Student: The target is osmotically inducible protein C from the Cyanobacteriota/Melainabacteria group: MIRSLRQSQNSFATPSWREPMPQVEVKTSSAETYQQQIKAGSHTFNADAPKAVGGLEAAPGPHELLLGALGACTSMTMQMYAKRKGWNLKEVTVKVSEERDEKAPGQPVSKIKREIQVGGDLAPDQVEALKAIAEKCPIHKLLSSGNQITTAISHN

The starting design is a 93-residue minibinder: MENLRETYNKLKEYYDILMDDNSSDDEKDEAIFEIDALFMLMEHHPPFYITKEDLKDKKLVKEFKELQKKLVKYFEDNGIDVDLDYDLDKLKQ

Computed backbone of the complex, before any changes:
């Protein structure tokens, strides 16, 4: 059957809207566990601690969420750029891992390794440009630069 | 995080490379890529590049818009089919 003419041909056009600065709320699920409920925009999901440190491992841990944010930002930014250029990027797989820096024993700081696999009909220079774009994603820049964290506490 | 001043300074640096007759073809190609990437990033990840507070600096906003017009003209004059029409005033909505 032919698609209805009432549907927009440009329903997937690039958005021009502005989002407010991201805000996330994290609340303990109970005093008896380390499980956390996370609200990010209209979405709700969980985090938990590993069993090795007394958690239930019922959801990803904080480090996995951090690495996931980098991976998601990487793949999304590559897709956005490929779409902008009209390049045939069909698949992105991003594996993100944390490694101990061998030159800094005893430090809590880890190296972050990112391995990217792309699928689609891409020329070598397009693949190299996509690698350069991956390094420009905002979460990459955030993690590789100095950050300021301020803290306030209240008691109810 | 970057801000509008830092974004402007990067765009200005790349524009100066494009206008310098001593720049190599490779340097100009890299500048074009960097400009294109910055405009894509501003459109899809704006909180990392531009805030509503940045818009209070009316001199900076004017400078950015003037540079943007020069970049659009350069891209058009050289047949580079990339959209640099990011509208700073959308932040006010």
């Amino acid at each position: 059957m032919i698609r209805s003419l009432r549907q927009s041909q440009n329903s997937f056009a690039t958005p021009s809207w502005r989002e407010p600065m991201p805000q996330v709320e994290v609340k303990t699920s109970s005093a008896e566990t380390y499980q956390q409920q996370i609200k990010a925009g209209s979405h709700t999901f969980n985090a938990d601690a590993p069993k090795a440190v007394g958690g239930l491992e019922a959801a990803p841990g904080p480090h996995e969420l951090l690495l996931g944010a980098l991976g998601a930002c990487t793949s999304m930014t590559m897709q956005m750029y490929a779409k902008r250029k009209g390049w045939n990027l069909k698949e992105v797989t991003v594996k993100v891992s944390e490694e101990r820096d061998e030159k800094a024993p005893g430090q809590p700081v880890s190296k972050i390794k990112r391995e990217i696999q792309v699928g689609g009909d891409l020329a070598p220079d397009q693949v190299e440009a996509l690698k350069a774009i991956a390094e420009k994603c905002p979460i990459h820049k955030l993690l590789s630069s100095g950050n300021q964290i301020t803290t306030a506490i209240s008691h109810n | 995080m970057e801000n509008l001043r830092e974004t402007y300074n990067k765009l200005k640096e790349y524009y100066d490379i494009l206008m310098d007759d001593n720049s190599s073809d490779d340097e100009k190609d890299e500048a074009i890529f960097e400009i294109d990437a910055l405009f894509m990033l501003m459109e899809h990840h704006p909180p990392f590049y531009i805030t509503k507070e940045d818009l209070k600096d009316k001199k900076l906003v004017k400078e950015f818009k003037e540079l943007q017009k020069k970049l659009v003209k350069y891209f058009e004059d050289n047949g580079i089919d990339v959209d640099l029409d990011y509208d700073l005033d959308k932040l006010k909505q």

Where do they meet?

Tutor: The binder's second helix and the following loop lie against target helices bearing T77, M80, Y81, I133 and P138, bordered by positively charged R84, K85, K136 and K141. Every structure and outcome here is computed, not measured.

Student: Take F33Y/D36E/F48I/K90E in the binder. F33 packs against target Y81, A132, I133 and K136. D36 hydrogen-bonds to target Y81 and salt-bridges R84 and K85. F48 touches target P138, and K90 is free. Is the predicted effect on affinity positive, negative or null?

Tutor: Strongly negative. No reliable complex emerges. Three interface residues change together, so none can be singled out.

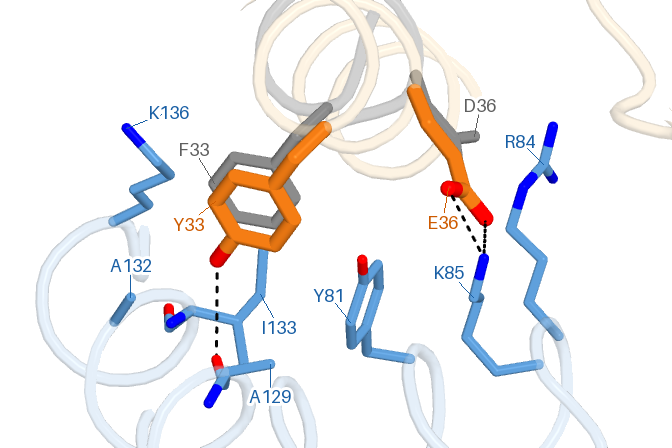
F33Y and D36E near target Y81, R84, K85 and K136, with old side chains gray, new ones orange and target residues blue. Each close-up shows one of several predicted models, with close polar atoms joined by dashes; the description keeps to bonds found in a majority of the models.

Student: Suppose only F33W were present, at that same packing position. Would predicted binding be poorer?

Tutor: Yes, poorer. Tryptophan keeps those neighbors and adds a hydrogen bond to target Y81, but the binder shifts. The larger ring may fit less comfortably.

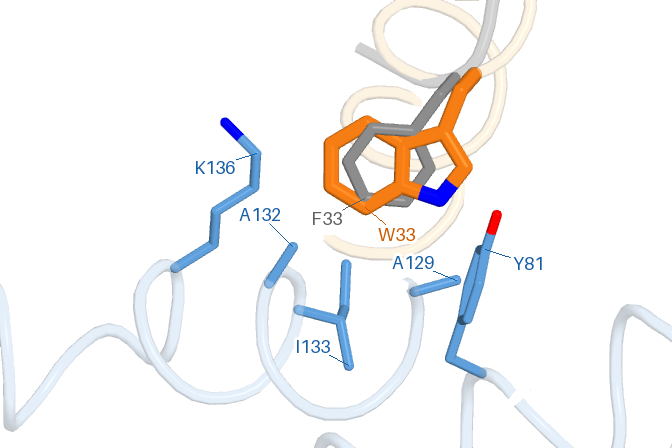
F33W beside target Y81, A132, I133 and K136.

Student: Binder H45 hydrogen-bonds to target T77 and packs against M80 and P138. Is H45Y a predicted gain in affinity?

Tutor: Yes, and this becomes the best design so far. The pose adjusts with the same partners. Tyrosine probably covers the nonpolar methionine and proline better while still reaching the threonine.

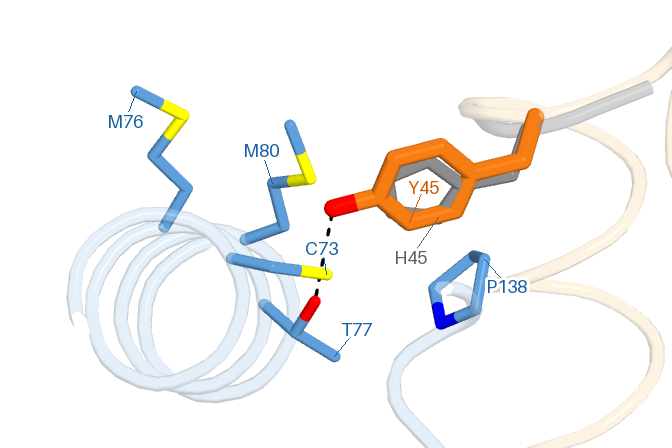
H45Y near target T77, M80 and P138.

Student: Building on that, what is the predicted effect of L67I, in the fourth helix, away from the target?

Tutor: Null. Isoleucine makes no contact either. A salt bridge from binder E43 to target R84 disappears at no evident cost.

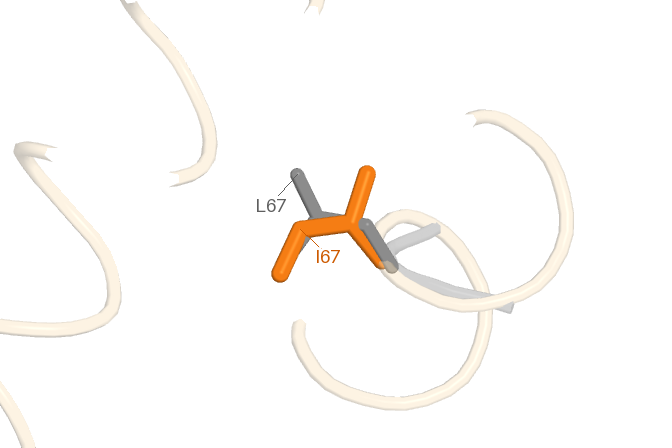
L67I, with no target residue close enough to draw.

Student: Suppose we have A37K/Y45L/E53A/K56Q. A37 rests against target K136, Y45 holds T77, M80 and P138, and the others are free. Would modelled binding suffer?

Tutor: Yes, severely, with no dependable pose. Leucine cannot hydrogen-bond to target T77, and the new lysine may repel K136. Either could contribute.

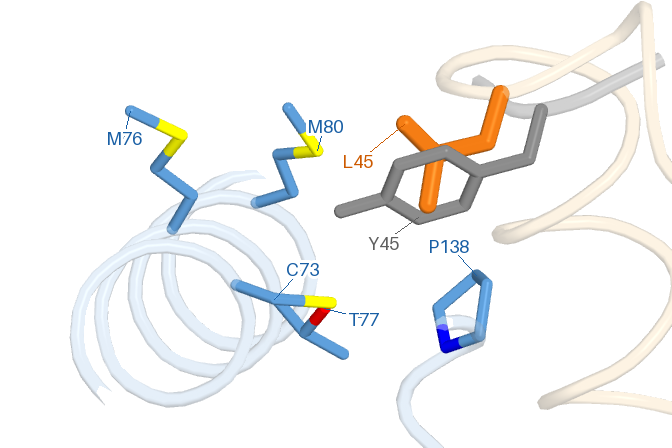
Y45L near target T77, M80 and P138.

Student: Binder E43 salt-bridges target R84, D83 has a backbone hydrogen bond with it, and F39 and V82 graze it. Does F39L/E43Q/V82T/D83N raise predicted affinity?

Tutor: No, it lowers it. The binder shifts and both bonds go, although its L91 reaches target W17. Removing two negative charges beside an arginine is a plausible cause.

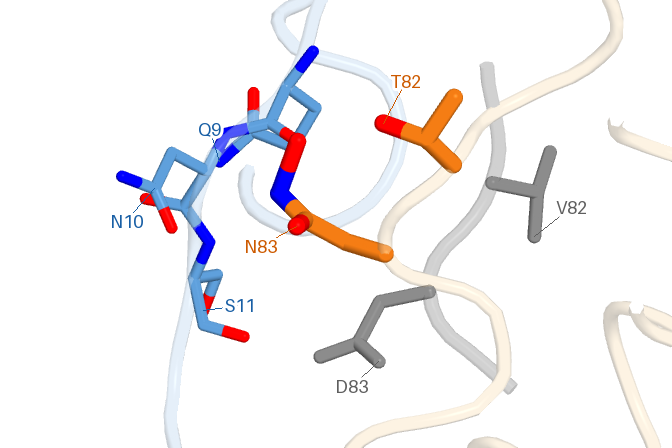
D83N and V82T, with target Q9, N10 and S11.

Student: Binder M40 nestles among target M80, Y81, R84 and I133, while P47 is free. Which way does M40L/Y45D/P47A/F48P, also replacing both rings on target P138, move predicted affinity?

Tutor: Down. Leucine keeps methionine's partners and A47 meets target R18, but positions 45 and 48 lose contact. Uncovering target P138 and its neighbors probably hurts.

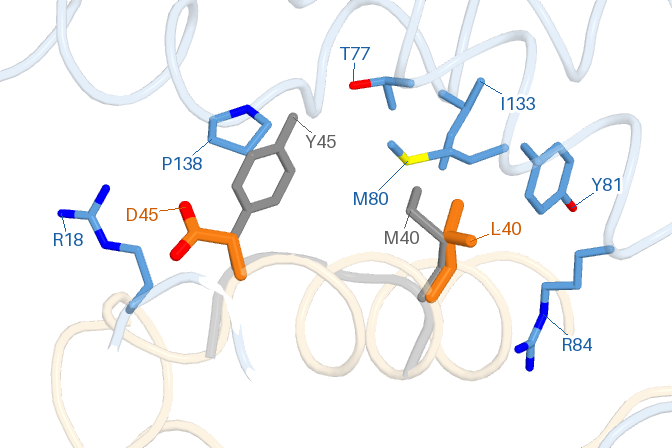
M40L and Y45D near target T77, M80, Y81 and P138.

Student: Suppose E2A/E34F/D36E/I50A were present. E2 and E34 salt-bridge target K141 and K136, respectively, D36 holds Y81, R84 and K85, and I50 is free. Would the binder be predicted to weaken?

Tutor: Yes, greatly. E36 keeps its polar bonds, but both lysine bridges go, and binder F33 and A37 slip off target K136. New bonds from binder E6 and Y49 apparently cannot compensate.

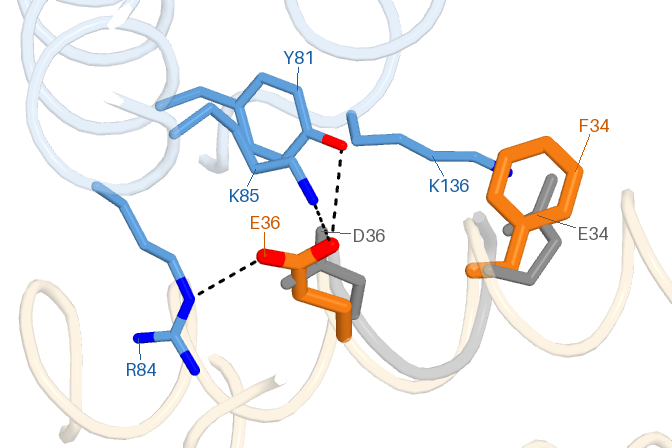
D36E and E34F near target Y81, R84, K85 and K136.

Student: Is D36N/M40Y/K56M/L84R a predicted gain? D36 and M40 flank target Y81, K56 is free, and binder L84 brushes target R84.

Tutor: No, a large loss, with no credible pose. The charge changes may disfavor this positive patch, and tyrosine may crowd methionine's space.

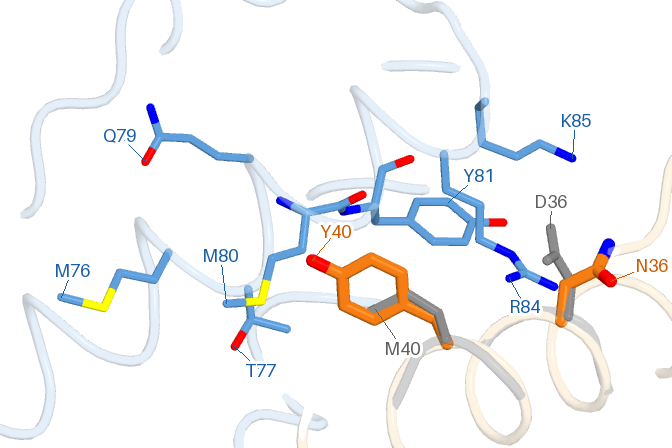
M40Y and D36N near target M80, Y81, R84 and K85.

Student: E13, in the binder's first helix, has no lasting target contact. What is the computed effect of E13K?

Tutor: Null. Lysine is also unengaged, which may explain the tolerance. The pose shifts, bringing binder Y86 and L91 against target W17 without evident benefit.

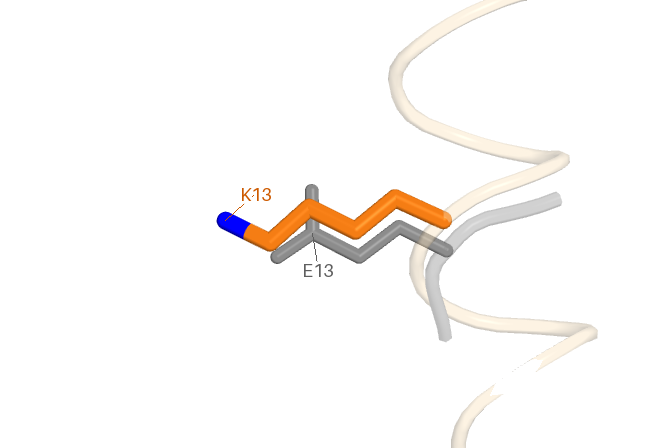
E13K, with no target residue within drawing range.

Student: Suppose we take E43W/F48D/K52N/K56T. E43 pairs with target R84, F48 touches P138, K52 skims E19, and K56 is free. Would predicted binding be poorer?

Tutor: No, about as good as before. In a shifted pose, W43 packs and hydrogen-bonds with target F12 and A13, N52 bonds to R18, and D48 still touches P138. These new contacts may offset the lost bridge.

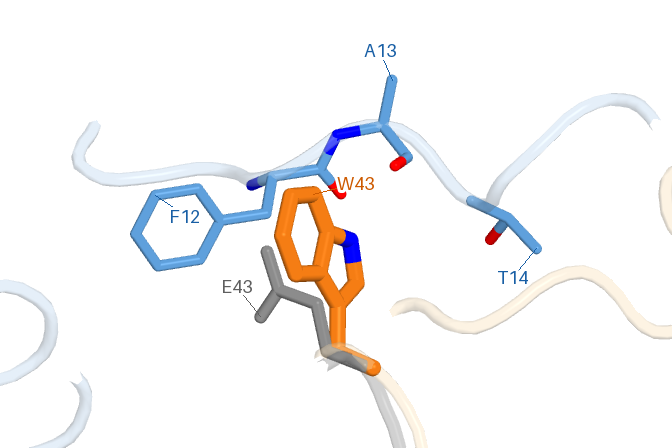
E43W beside target F12, A13 and T14.

Student: Does D36R/Y45Q/K52R/L84K improve modelled affinity? D36 holds target Y81, R84 and K85, Y45 holds T77, M80 and P138, and the others make glancing contacts.

Tutor: No, it falls sharply. The binder sits differently, with positions 36 and 45 only grazing the target. Arginine at 36 is probably repelled by the charges that aspartate attracted.

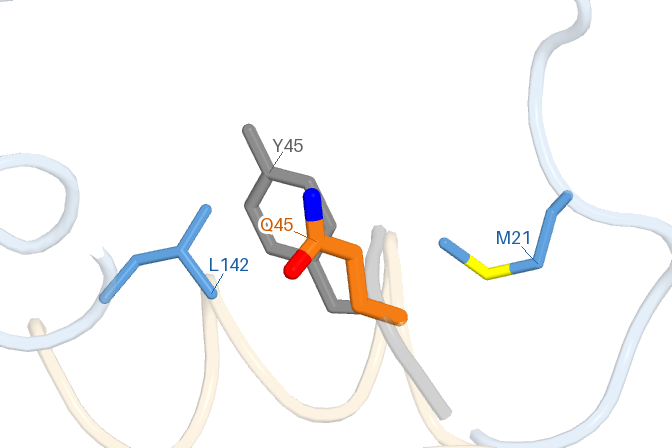
Y45Q with target M21 and L142.

Student: And the predicted effect of K52Y, where the lysine just reaches target E19?

Tutor: Null. Tyrosine merely brushes target R18, so this position seems peripheral.

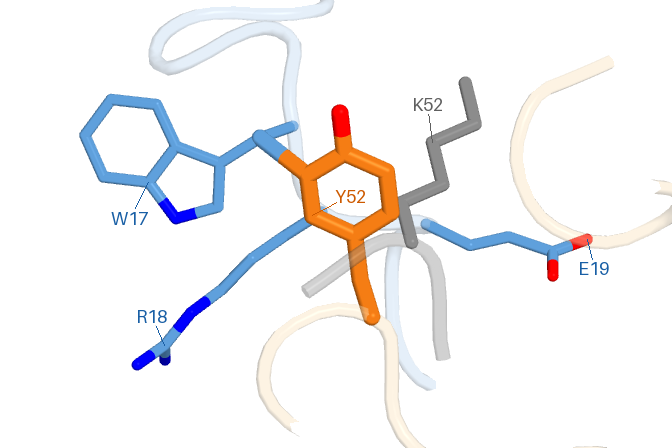
K52Y near target W17, R18 and E19.

Student: Suppose D36Y/F39N/M40L/P47F were present. D36, F39 and M40 all border target R84, and P47 is free. Would computed binding weaken?

Tutor: Yes, greatly. Y36 packs there but forfeits the hydrogen bond and salt bridges, a likely cost. L40 keeps its neighbors, and F47's new contacts with target W17 and P22 bring no rescue.

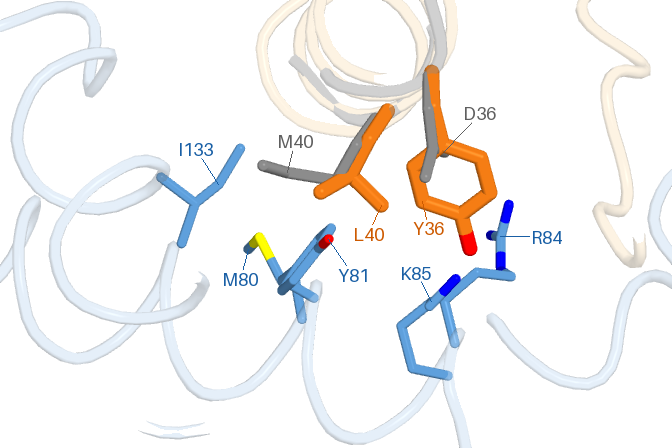
M40L and D36Y near target M80, Y81, R84 and K85.

Student: Is T7Q/E13K/H44N/V82I a predicted gain? T7 and E13 are free, H44 packs against target M80, and V82 grazes R84 and K85.

Tutor: Yes, and it becomes the best design so far. The pose shifts but these positions keep the same contacts, leaving the gain unexplained. E13K was neutral alone, and the others are not isolated.

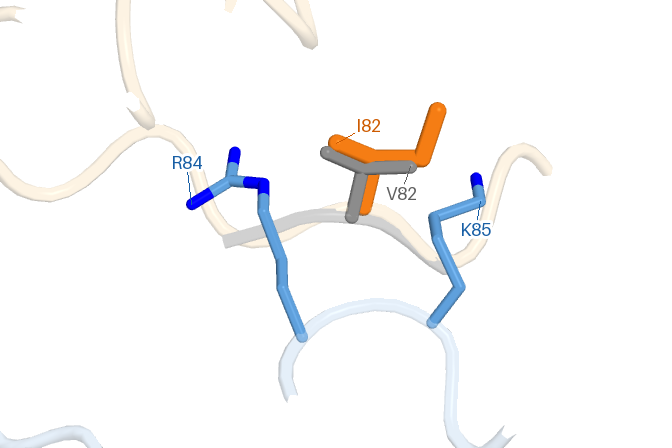
V82I beside target R84 and K85.

Student: On that design, is K56N/L67I/Y86L/Q93L predicted to be positive, negative or null? Only Q93 engages the target, packing and hydrogen-bonding with R18.

Tutor: Positive, so it is carried forward. L93 gives up that bond and skims target E19, while L86 brushes W17. These contacts offer no clear explanation, and L67I alone was neutral earlier.

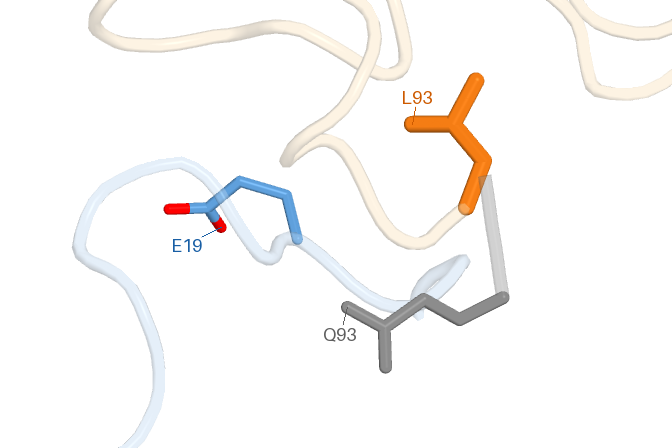
Q93L near target E19.

Student: Which design is best overall?

Tutor: That one, combining H45Y, T7Q/E13K/H44N/V82I and K56N/L67I/Y86L/Q93L. It has a confidently modelled interface and far better predicted binding than the start: MENLREQYNKLKKYYDILMDDNSSDDEKDEAIFEIDALFMLMENYPPFYITKEDLNDKKLVKEFKEIQKKLVKYFEDNGIDIDLDLDLDKLKL

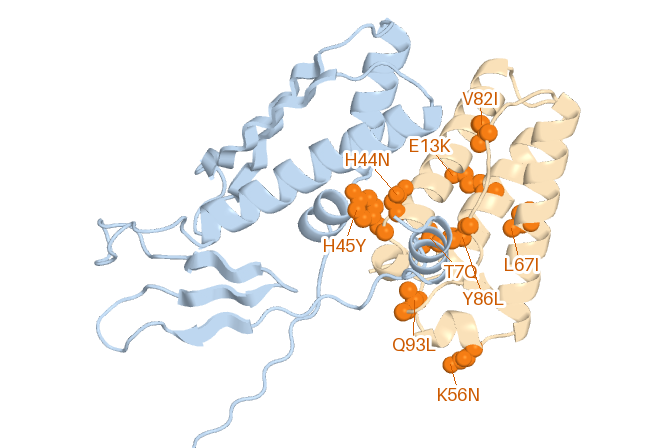
The final complex, with the target pale blue, the binder pale orange and side chains differing from the start as orange spheres.

Student: So what does this target want?

Tutor: The predictions favor nonpolar packing bordered by acids. Single replacements support tyrosine over histidine at binder position 45, against target T77, M80 and P138, and phenylalanine over tryptophan at 33, against Y81 and I133.

Combined replacements give less certain support to methionine at 40, a small residue at 37, and glutamates at 2 and 34 facing target K141 and K136. They also favor aspartate at 36 for target Y81, R84 and K85: every mutant replacing it fares far worse, even with glutamate, though always alongside other changes.

Binder positions 13, 52 and 67 look tolerant. The predictions argue against losing the ring at 45, enlarging 33, or stripping acids and adding positive charge opposite the target's basic rim.